# Reshaping a nanobody's interface with an ArsR-type protein

The target is an HTH arsR-type domain-containing protein: MTTATQPSKAASDDACCSTASEGGLSEEAAEQVASLLKALADPVRLRLYSAIAARGEEVCVCDIPDVGVAQPTVSHHLRKLRDAGLVDCERRGTWVYYWAVPEALNAARDFMSGNAPGA

The starting design is a 117-residue nanobody: QVQLAESGGGLVQPGGSLRLSCSASGGIDRPSVMGWYRQAPGKQRELVASILIAETGVTNYADSVKGRFTISRDNVEKRVYLEMNNLKPEDTAVYYCNAKRGPREYWGQGTQVTVSS

Predicted structure:
């Protein structure tokens, strides 16, 4: 007999649906941080990101260390990192250069250390 | 050569609002990050807000402005905005637009924001 607790007691919560910036991440901030973490939740992408970030500067795609990837290709993983904003790139002649975007990672790092970005 | 131009600064009373705008000219490559910094007299320049230009559009704010300031971008006009609400005297500073692409970093000349009665 478990009818005492209902999930439908949101009526008063709906009337008080203020998204004030006190406590926890806002819905928008949570989506942003989750997208970043999802992009890094892959061993190959973690290794690629760390190799690029360790340079502290731009790195030619040809100088990115071999991480032993059979599939998906390195290009596919780099695109996922770029779409998330963790790296960016620029073509110069026949070569593509990559760099880390630390501002993206810092937002996730702040969340993980208890300092919520935005509210 | 890349040039950033700020606008929208001015004098406003406490509790008021201002909207800063920053545009890039001269065929700038798309930056990875754009943002706003400020410097009050006798103080170090500090980050106010930043936004990634990537699809995620991740934003970051200084604690002192959270909930009052909003950074946004306009992809069509390649502009970045800072909506400043509930302004306080301690927000008085020169506000600088900043853009980063890899090792390259660009600064605007700054726009004065003064909050006083």
């Amino acid at each position: 007999m478990t009818t005492a607790t209902q999930p439908s007691k949101a009526a008063s919560d709906d009337a008080c649906c203020s998204t004030a910036s006190e406590g926890g991440l806002s819905e928008e901030a949570a989506e942003q941080v989750a997208s970043l973490l999802k992009a890094l939740a892959d061993p190959v992408r973690l290794r690629l990101y760390s190799a690029i970030a360790a340079r502290g500067e731009e790195v030619c795609v040809c100088d990115i260390p071999d991480v032993g990837v059979a599939q998906p290709t390195v290009s596919h993983h780099l695109r996922k990192l770029r779409d998330a904003g963790l790296v960016d790139c620029e073509r110069r002649g026949t070569w593509v250069y990559y760099w880390a975007v630390p501002e993206a990672l810092n937002a996730a790092r702040d969340f993980m250390s208890g300092n919520a970005p935005g509210a | 050569q890349v040039q950033l131009a700020e606008s929208g600064g001015g004098l406003v009373q406490p509790g008021g609002s201002l909207r800063l705008s920053c545009s890039a000219s001269g065929g700038i490559d798309r930056p990875s990050v754009m943002g706003w910094y400020r410097q009050a007299p006798g103080k170090q320049r500090e980050l106010v807000a930043s936004i990634l230009i990537a699809e995620t559009g991740v934003t970051n704010y200084a604690d002192s402005v959270k909930g009052r300031f909003t950074i946004s971008r306009d992809n069509v006009e390649k502009r970045v905005y800072l909506e400043m609400n509930n302004l306080k005297p301690e927000d008085t500073a020169v506000y600088y637009c900043n853009a980063k692409r890899g090792p390259r970093e660009y600064w605007g000349q700054g726009t004065q924001v003064t909050v006083s009665s």

Numbering runs sequentially along each chain, not by an antibody scheme. All structures here are computer models, and every effect on binding is estimated from them rather than measured.

The nanobody's CDR2 lies against the target's helices, around Q32, L36, A84 and A104. CDR1 and CDR3 meet an acidic stretch including the target's E58, D88 and E90, beside W99. Each round makes substitutions in the baseline, the best design so far.

## Round 1: R30K, L52H, A54Y

In CDR1, R30 forms a salt bridge with target D88. In CDR2, L52 rests against target G85, E103 and A104, while A54 skims target R82, D83 and G85.

The combination is predicted to weaken binding greatly and is dropped. No reliable binding mode emerges, so no single substitution can be blamed.

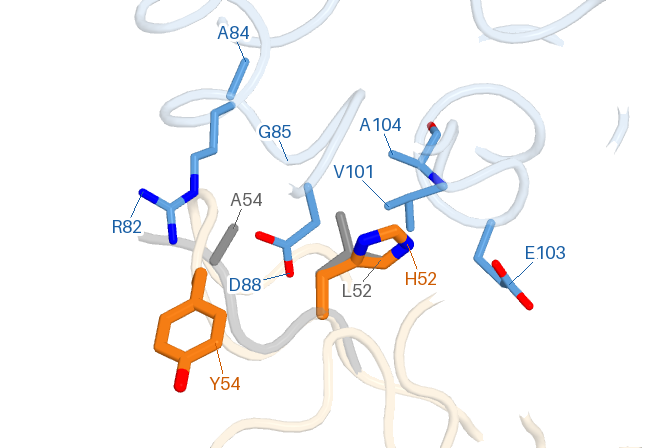
L52H and A54Y overlaid on the baseline pose near target G85, E103 and A104, with old side chains gray, new ones orange and target residues blue. Throughout, dashed lines are the polar contacts of just the one model drawn; only those that persist from model to model count as bonds in the text.

## Round 2: G57N

The backbone of CDR2's G57 hydrogen-bonds to target Q32.

Predicted binding is essentially unchanged, so glycine stays. Asparagine keeps that bond, which needs no side chain, while neighboring T56 trades target A84 for S35.

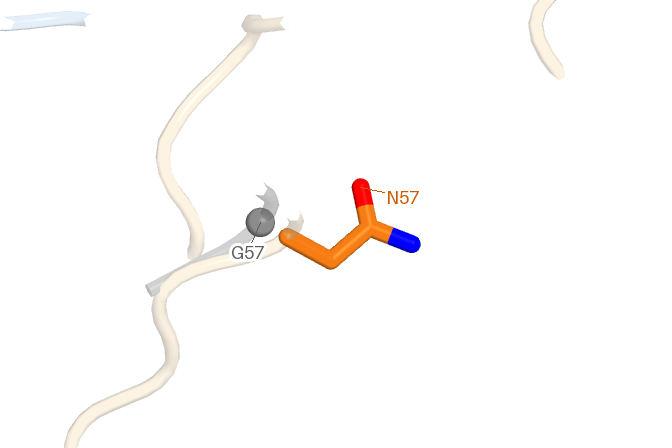
G57N, with no target residue near enough to be drawn.

## Round 3: G102Y

G102, in CDR3, only grazes target W99.

This substitution is predicted to strengthen binding and enters the baseline. Tyrosine lies against target E57, E58 and W99. Its ring probably covers surface that glycine leaves bare, outweighing the loss of binder R101's salt bridge to target E90.

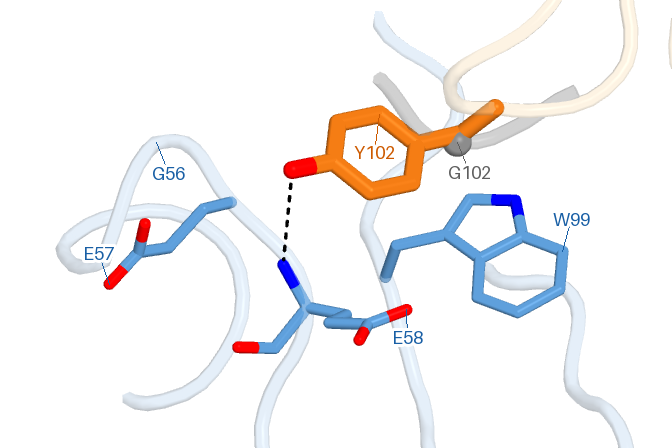
G102Y beside target G56, E57, E58 and W99.

## Round 4: E55L, V58P, Y102Q

CDR2's E55 shares a backbone hydrogen bond with target D83, despite their like charges. V58 contacts target Q32 and L36, and Y102 covers target E57, E58 and W99.

Predicted binding weakens sharply, and the baseline stands. The nanobody shifts: L55 loses the backbone bond, P58 leaves target L36, and Q102 moves to target G56 and P102. Disturbing both loops may cost too much packing.

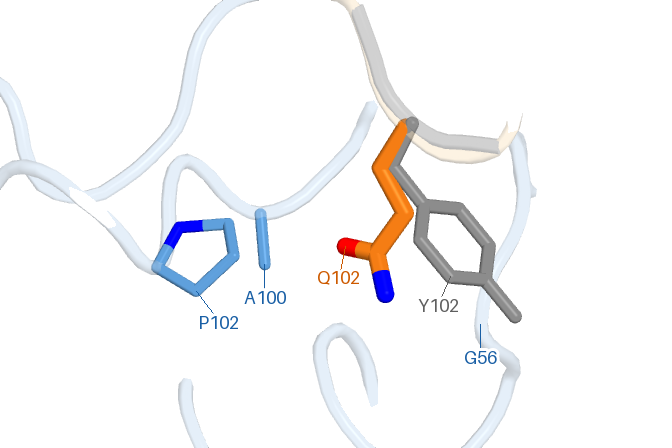
Y102Q near target G56, A100 and P102, with the baseline overlaid on the new pose.

## Round 5: K100R, R101I, Y102P

In CDR3, K100 pairs with target E103. R101 bridges to target D88, hydrogen-bonds to the C89 backbone and leans on W99, which binder Y102 also touches.

The set is predicted to weaken binding severely and is discarded. The model finds no convincing placement, perhaps because a charged anchor and an aromatic contact vanish together.

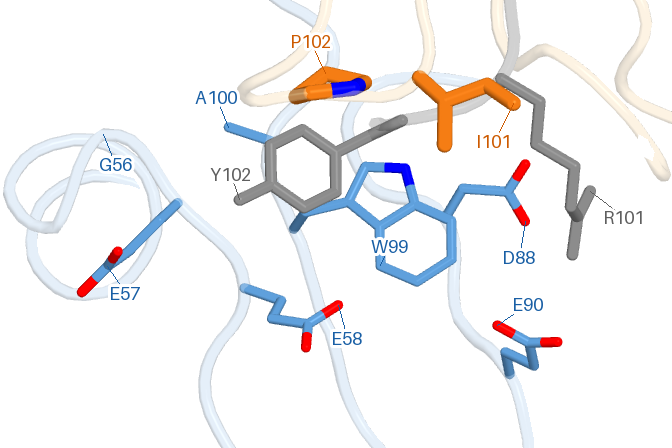
Y102P and R101I near target E58, D88, E90 and W99.

## Round 6: A54M, R101S, Y102W

A54 lightly brushes target D83, A84 and G85, while R101 and Y102 share target W99.

Again, binding is predicted to weaken greatly, with no dependable pose, and nothing is kept. Serine cannot replace arginine's salt bridge, but the substitutions' effects cannot be separated.

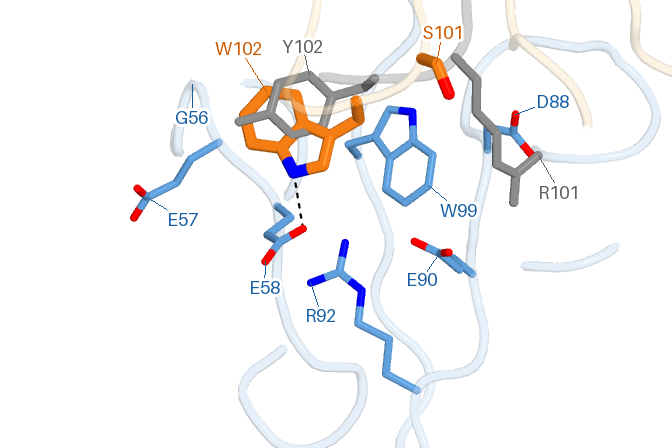
Y102W and R101S near target E58, D88, E90 and W99.

## Round 7: T59Q

CDR2's T59 hydrogen-bonds to target Q32 through both backbone and side chain.

Glutamine is predicted to strengthen binding and is carried forward. Yet it makes only glancing contact with target E28, Q32 and A107. Binder V58 gains a contact with target V33, but the contacts do not clearly explain the improvement.

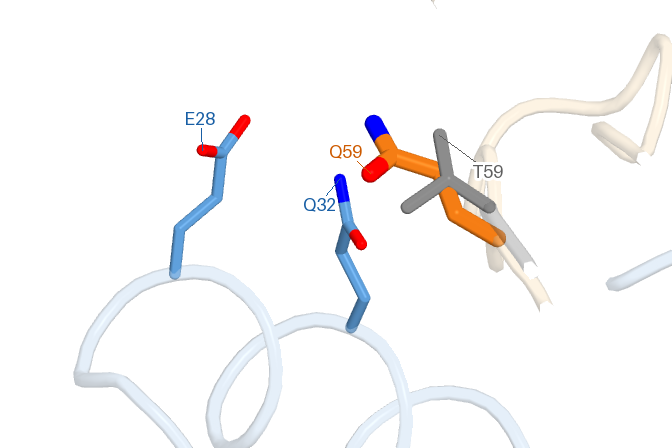
T59Q beside target E28 and Q32.

## Round 8: L52Y, A54H, V58I

L52 touches target A104, A54 skirts target R82 through G85, and V58 sits against target Q32, V33 and L36.

A large predicted weakening of binding rules this set out, and the docking becomes uncertain. All three side chains grow, so CDR2 may be too crowded against the helices.

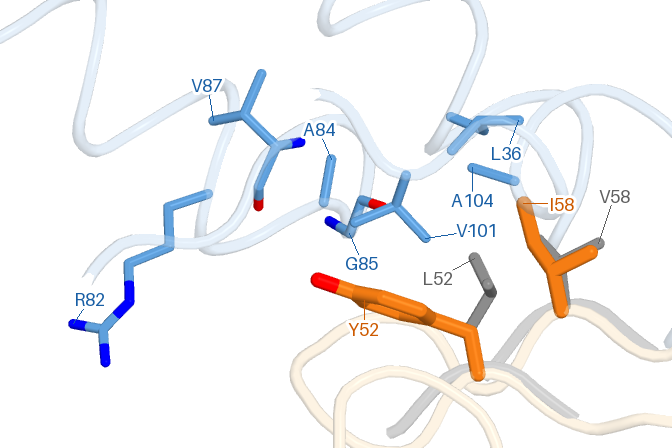
L52Y and V58I overlaid on the baseline pose near target L36, A84, G85 and A104.

## Round 9: L52I, T56L, P103R

L52 contacts target A104. T56 lies against target S35, L36 and A84, hydrogen-bonding to the A84 backbone. CDR3's P103 has no lasting partner.

Together these are predicted to strengthen binding, and all three join the baseline. I52 reaches target G85, E103 and A104. L56 keeps threonine's neighbors and forms a backbone hydrogen bond with target D83, while R103 pairs with target E57. Better hydrophobic fit and charge pairing are both plausible causes.

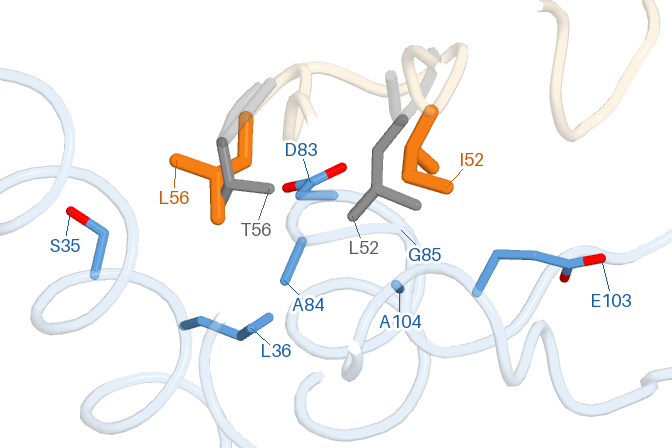
T56L and L52I among target S35, L36, D83, A84, G85, E103 and A104.

## Round 10: E55N, L56N, R101F

E55 and L56 both bond to the backbone of target D83, and L56 covers target S35, L36 and A84. R101 now bridges to target D88 and E90.

The predicted result is much weaker binding, so the baseline holds. N55 hardly reaches target D83, and N56 and F101 keep no stable contacts. A polar group on a greasy patch and a neutral ring among acids both look like mismatches.

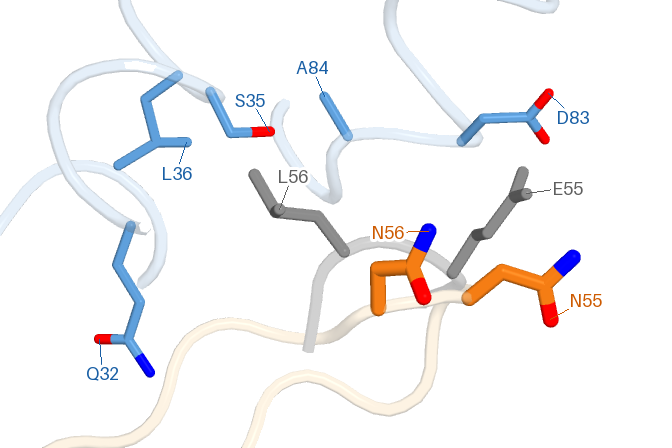
L56N and E55N near target S35, L36, D83 and A84.

## Round 11: Y102G

Y102 lies against target E57, E58 and W99 and hydrogen-bonds to the E58 backbone.

Reverting is predicted to weaken binding, so tyrosine remains. Glycine merely brushes target E58 and W99. This mirrors round 3 and suggests that the tyrosine side chain itself contributes.

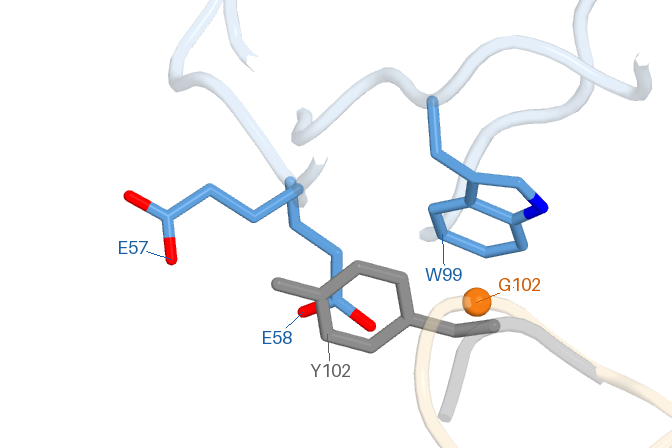
Y102G beside target E57, E58 and W99.

## Round 12: K100T

K100 forms a salt bridge with target E103.

Predicted binding holds about level, and lysine is retained. Threonine finds no steady partner, so the bridge seems dispensable, perhaps because water competes for both charges.

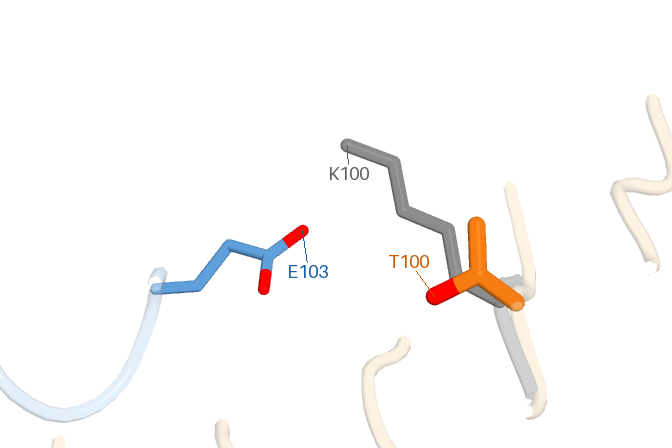
K100T near target E103.

## Round 13: I52A, L56T, Y102K

I52 meets target G85, E103 and A104, L56 meets target S35, L36 and A84, and Y102 meets target E57, E58 and W99.

This trio is predicted to weaken binding drastically and is set aside. No trustworthy pose remains, possibly because packing is stripped from both loops at once.

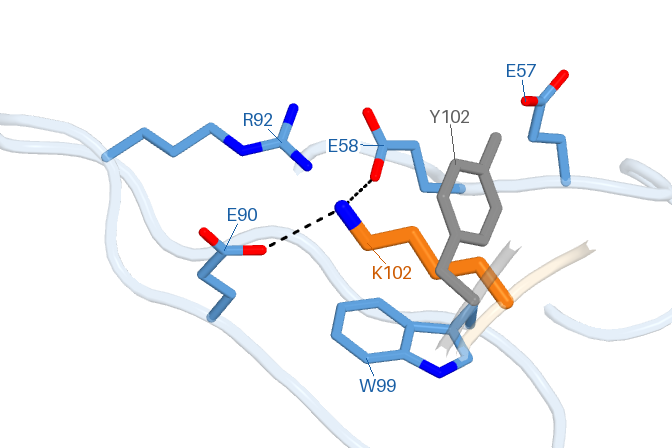
Y102K near target E57, E58, E90 and W99.

## Round 14: Y102P

Y102 spans target E57, E58 and W99.

Proline is predicted to weaken binding and is not adopted. Of those partners it keeps only W99, and binder R101 loses its bonds to target D88 and C89. Proline probably covers too little surface and may also reshape the loop.

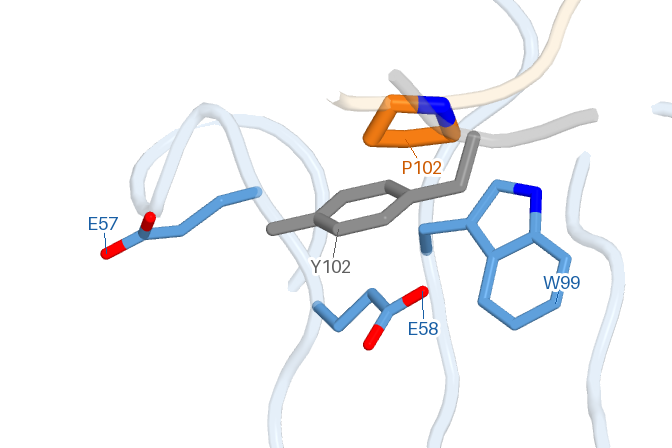
Y102P beside target E57, E58 and W99.

## Round 15: R30D, A54L, K100Q

R30 and K100 pair with target D88 and E103 respectively, while A54 sits at the edge of target R82 through G85.

Binding is predicted to weaken steeply, with no credible pose, and the baseline is unchanged. Since round 12 tolerates losing lysine, likelier causes are an aspartate facing target D88 or extra bulk at binder position 54.

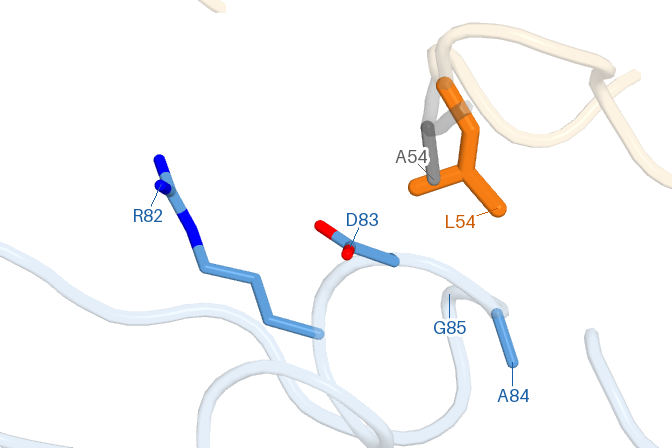
A54L overlaid on the baseline pose near target R82, D83, A84 and G85.

## Round 16: R103I

R103 forms a salt bridge with target E57.

The prediction shows no real change in binding, and arginine stays. Isoleucine makes no persistent contact, suggesting that round 9's gain owes more to its CDR2 substitutions than to this bridge.

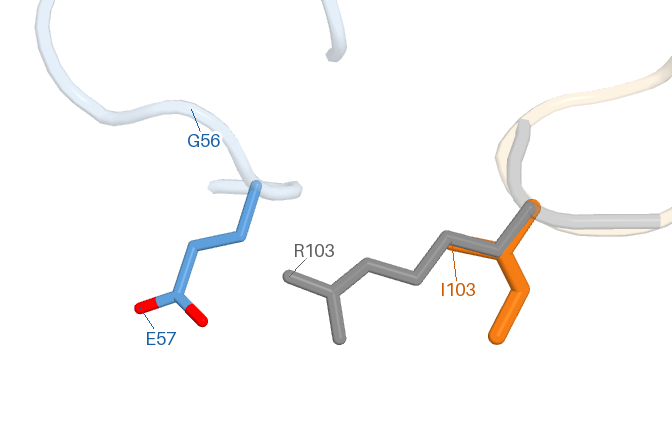
R103I near target G56 and E57.

## Round 17: V33N

CDR1's V33 rests against target E103.

Asparagine is predicted to weaken binding, so valine is kept. N33 only skims target V101 and E103. A compact nonpolar side chain probably fits better here, even beside a charged residue.

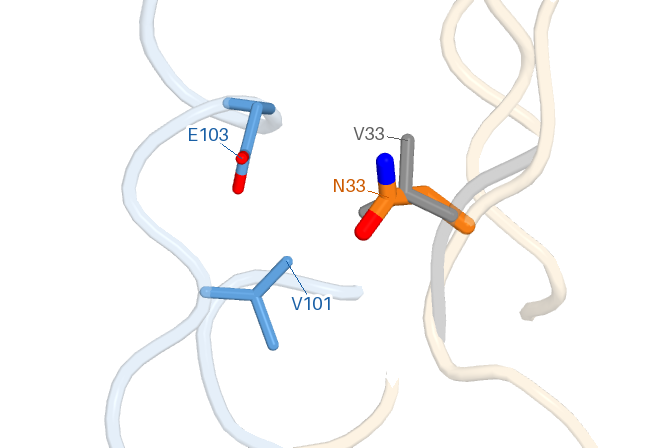
V33N beside target V101 and E103.

## Round 18: V58D

V58 contacts target L36.

This single substitution is predicted to weaken binding greatly and is rejected. Aspartate touches target Q32 and L36, while binder N60 loses a hydrogen bond to the target's E103 backbone. Pressing an unpaired charge against leucine likely costs hydration without repaying it.

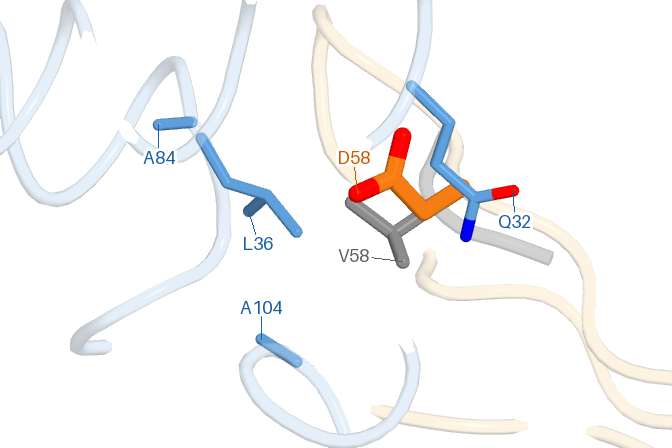
V58D among target Q32, L36, A84 and A104.

## Round 19: G57D

G57 now makes only faint contact with target Q32.

Much weaker binding is predicted, and glycine remains. D57 gains a backbone hydrogen bond to target Q32, but binder L56 slides off target S35 and L36 toward E31 and Q32. Similarly sized asparagine is tolerated on an earlier baseline, so the charge, or its effect on L56, may be responsible.

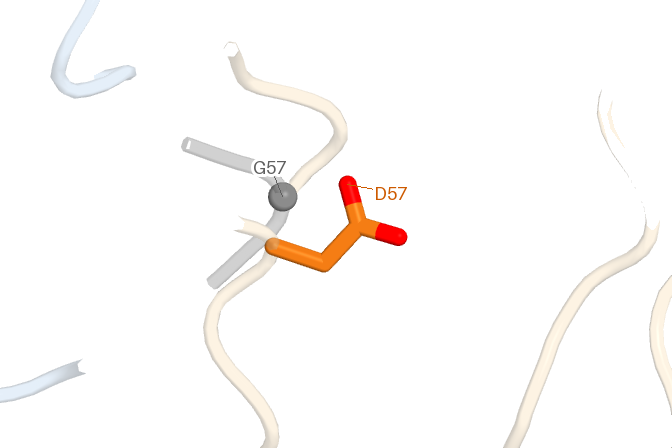
G57D, with no target residue near enough to be drawn.

## The final design

The best design overall comes from round 9: QVQLAESGGGLVQPGGSLRLSCSASGGIDRPSVMGWYRQAPGKQRELVASIIIAELGVQNYADSVKGRFTISRDNVEKRVYLEMNNLKPEDTAVYYCNAKRYRREYWGQGTQVTVSS

It carries L52I, T56L, T59Q, G102Y and P103R. Its interface is modelled with confidence, and it is predicted to bind far more strongly than the starting design.

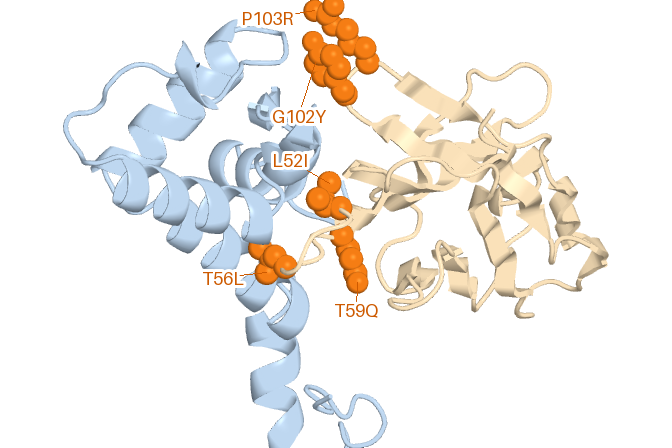
The final complex, with the target pale blue, the nanobody pale orange and side chains that differ from the start as orange spheres.

## What this target wants

On the target's helices, the predictions favor aliphatic side chains: binder I52 by G85 and A104, L56 by S35, L36 and A84, V58 by L36, and V33 by E103. The evidence for I52 and L56 comes only from combined substitutions. Glutamine is preferred to threonine at binder position 59, for unclear reasons.

On the target's acidic stretch, they favor tyrosine at binder position 102, covering E57, E58 and W99. Binder R30 and R101 pair with target D88 and look worth keeping, though neither is changed alone. The salt bridges from binder K100 and R103 each appear optional.

The predictions disfavor aspartate at binder positions 57 and 58, asparagine at 33, and glycine or proline at 102. Enlarging binder A54 also looks risky, although it is only ever tried alongside other substitutions.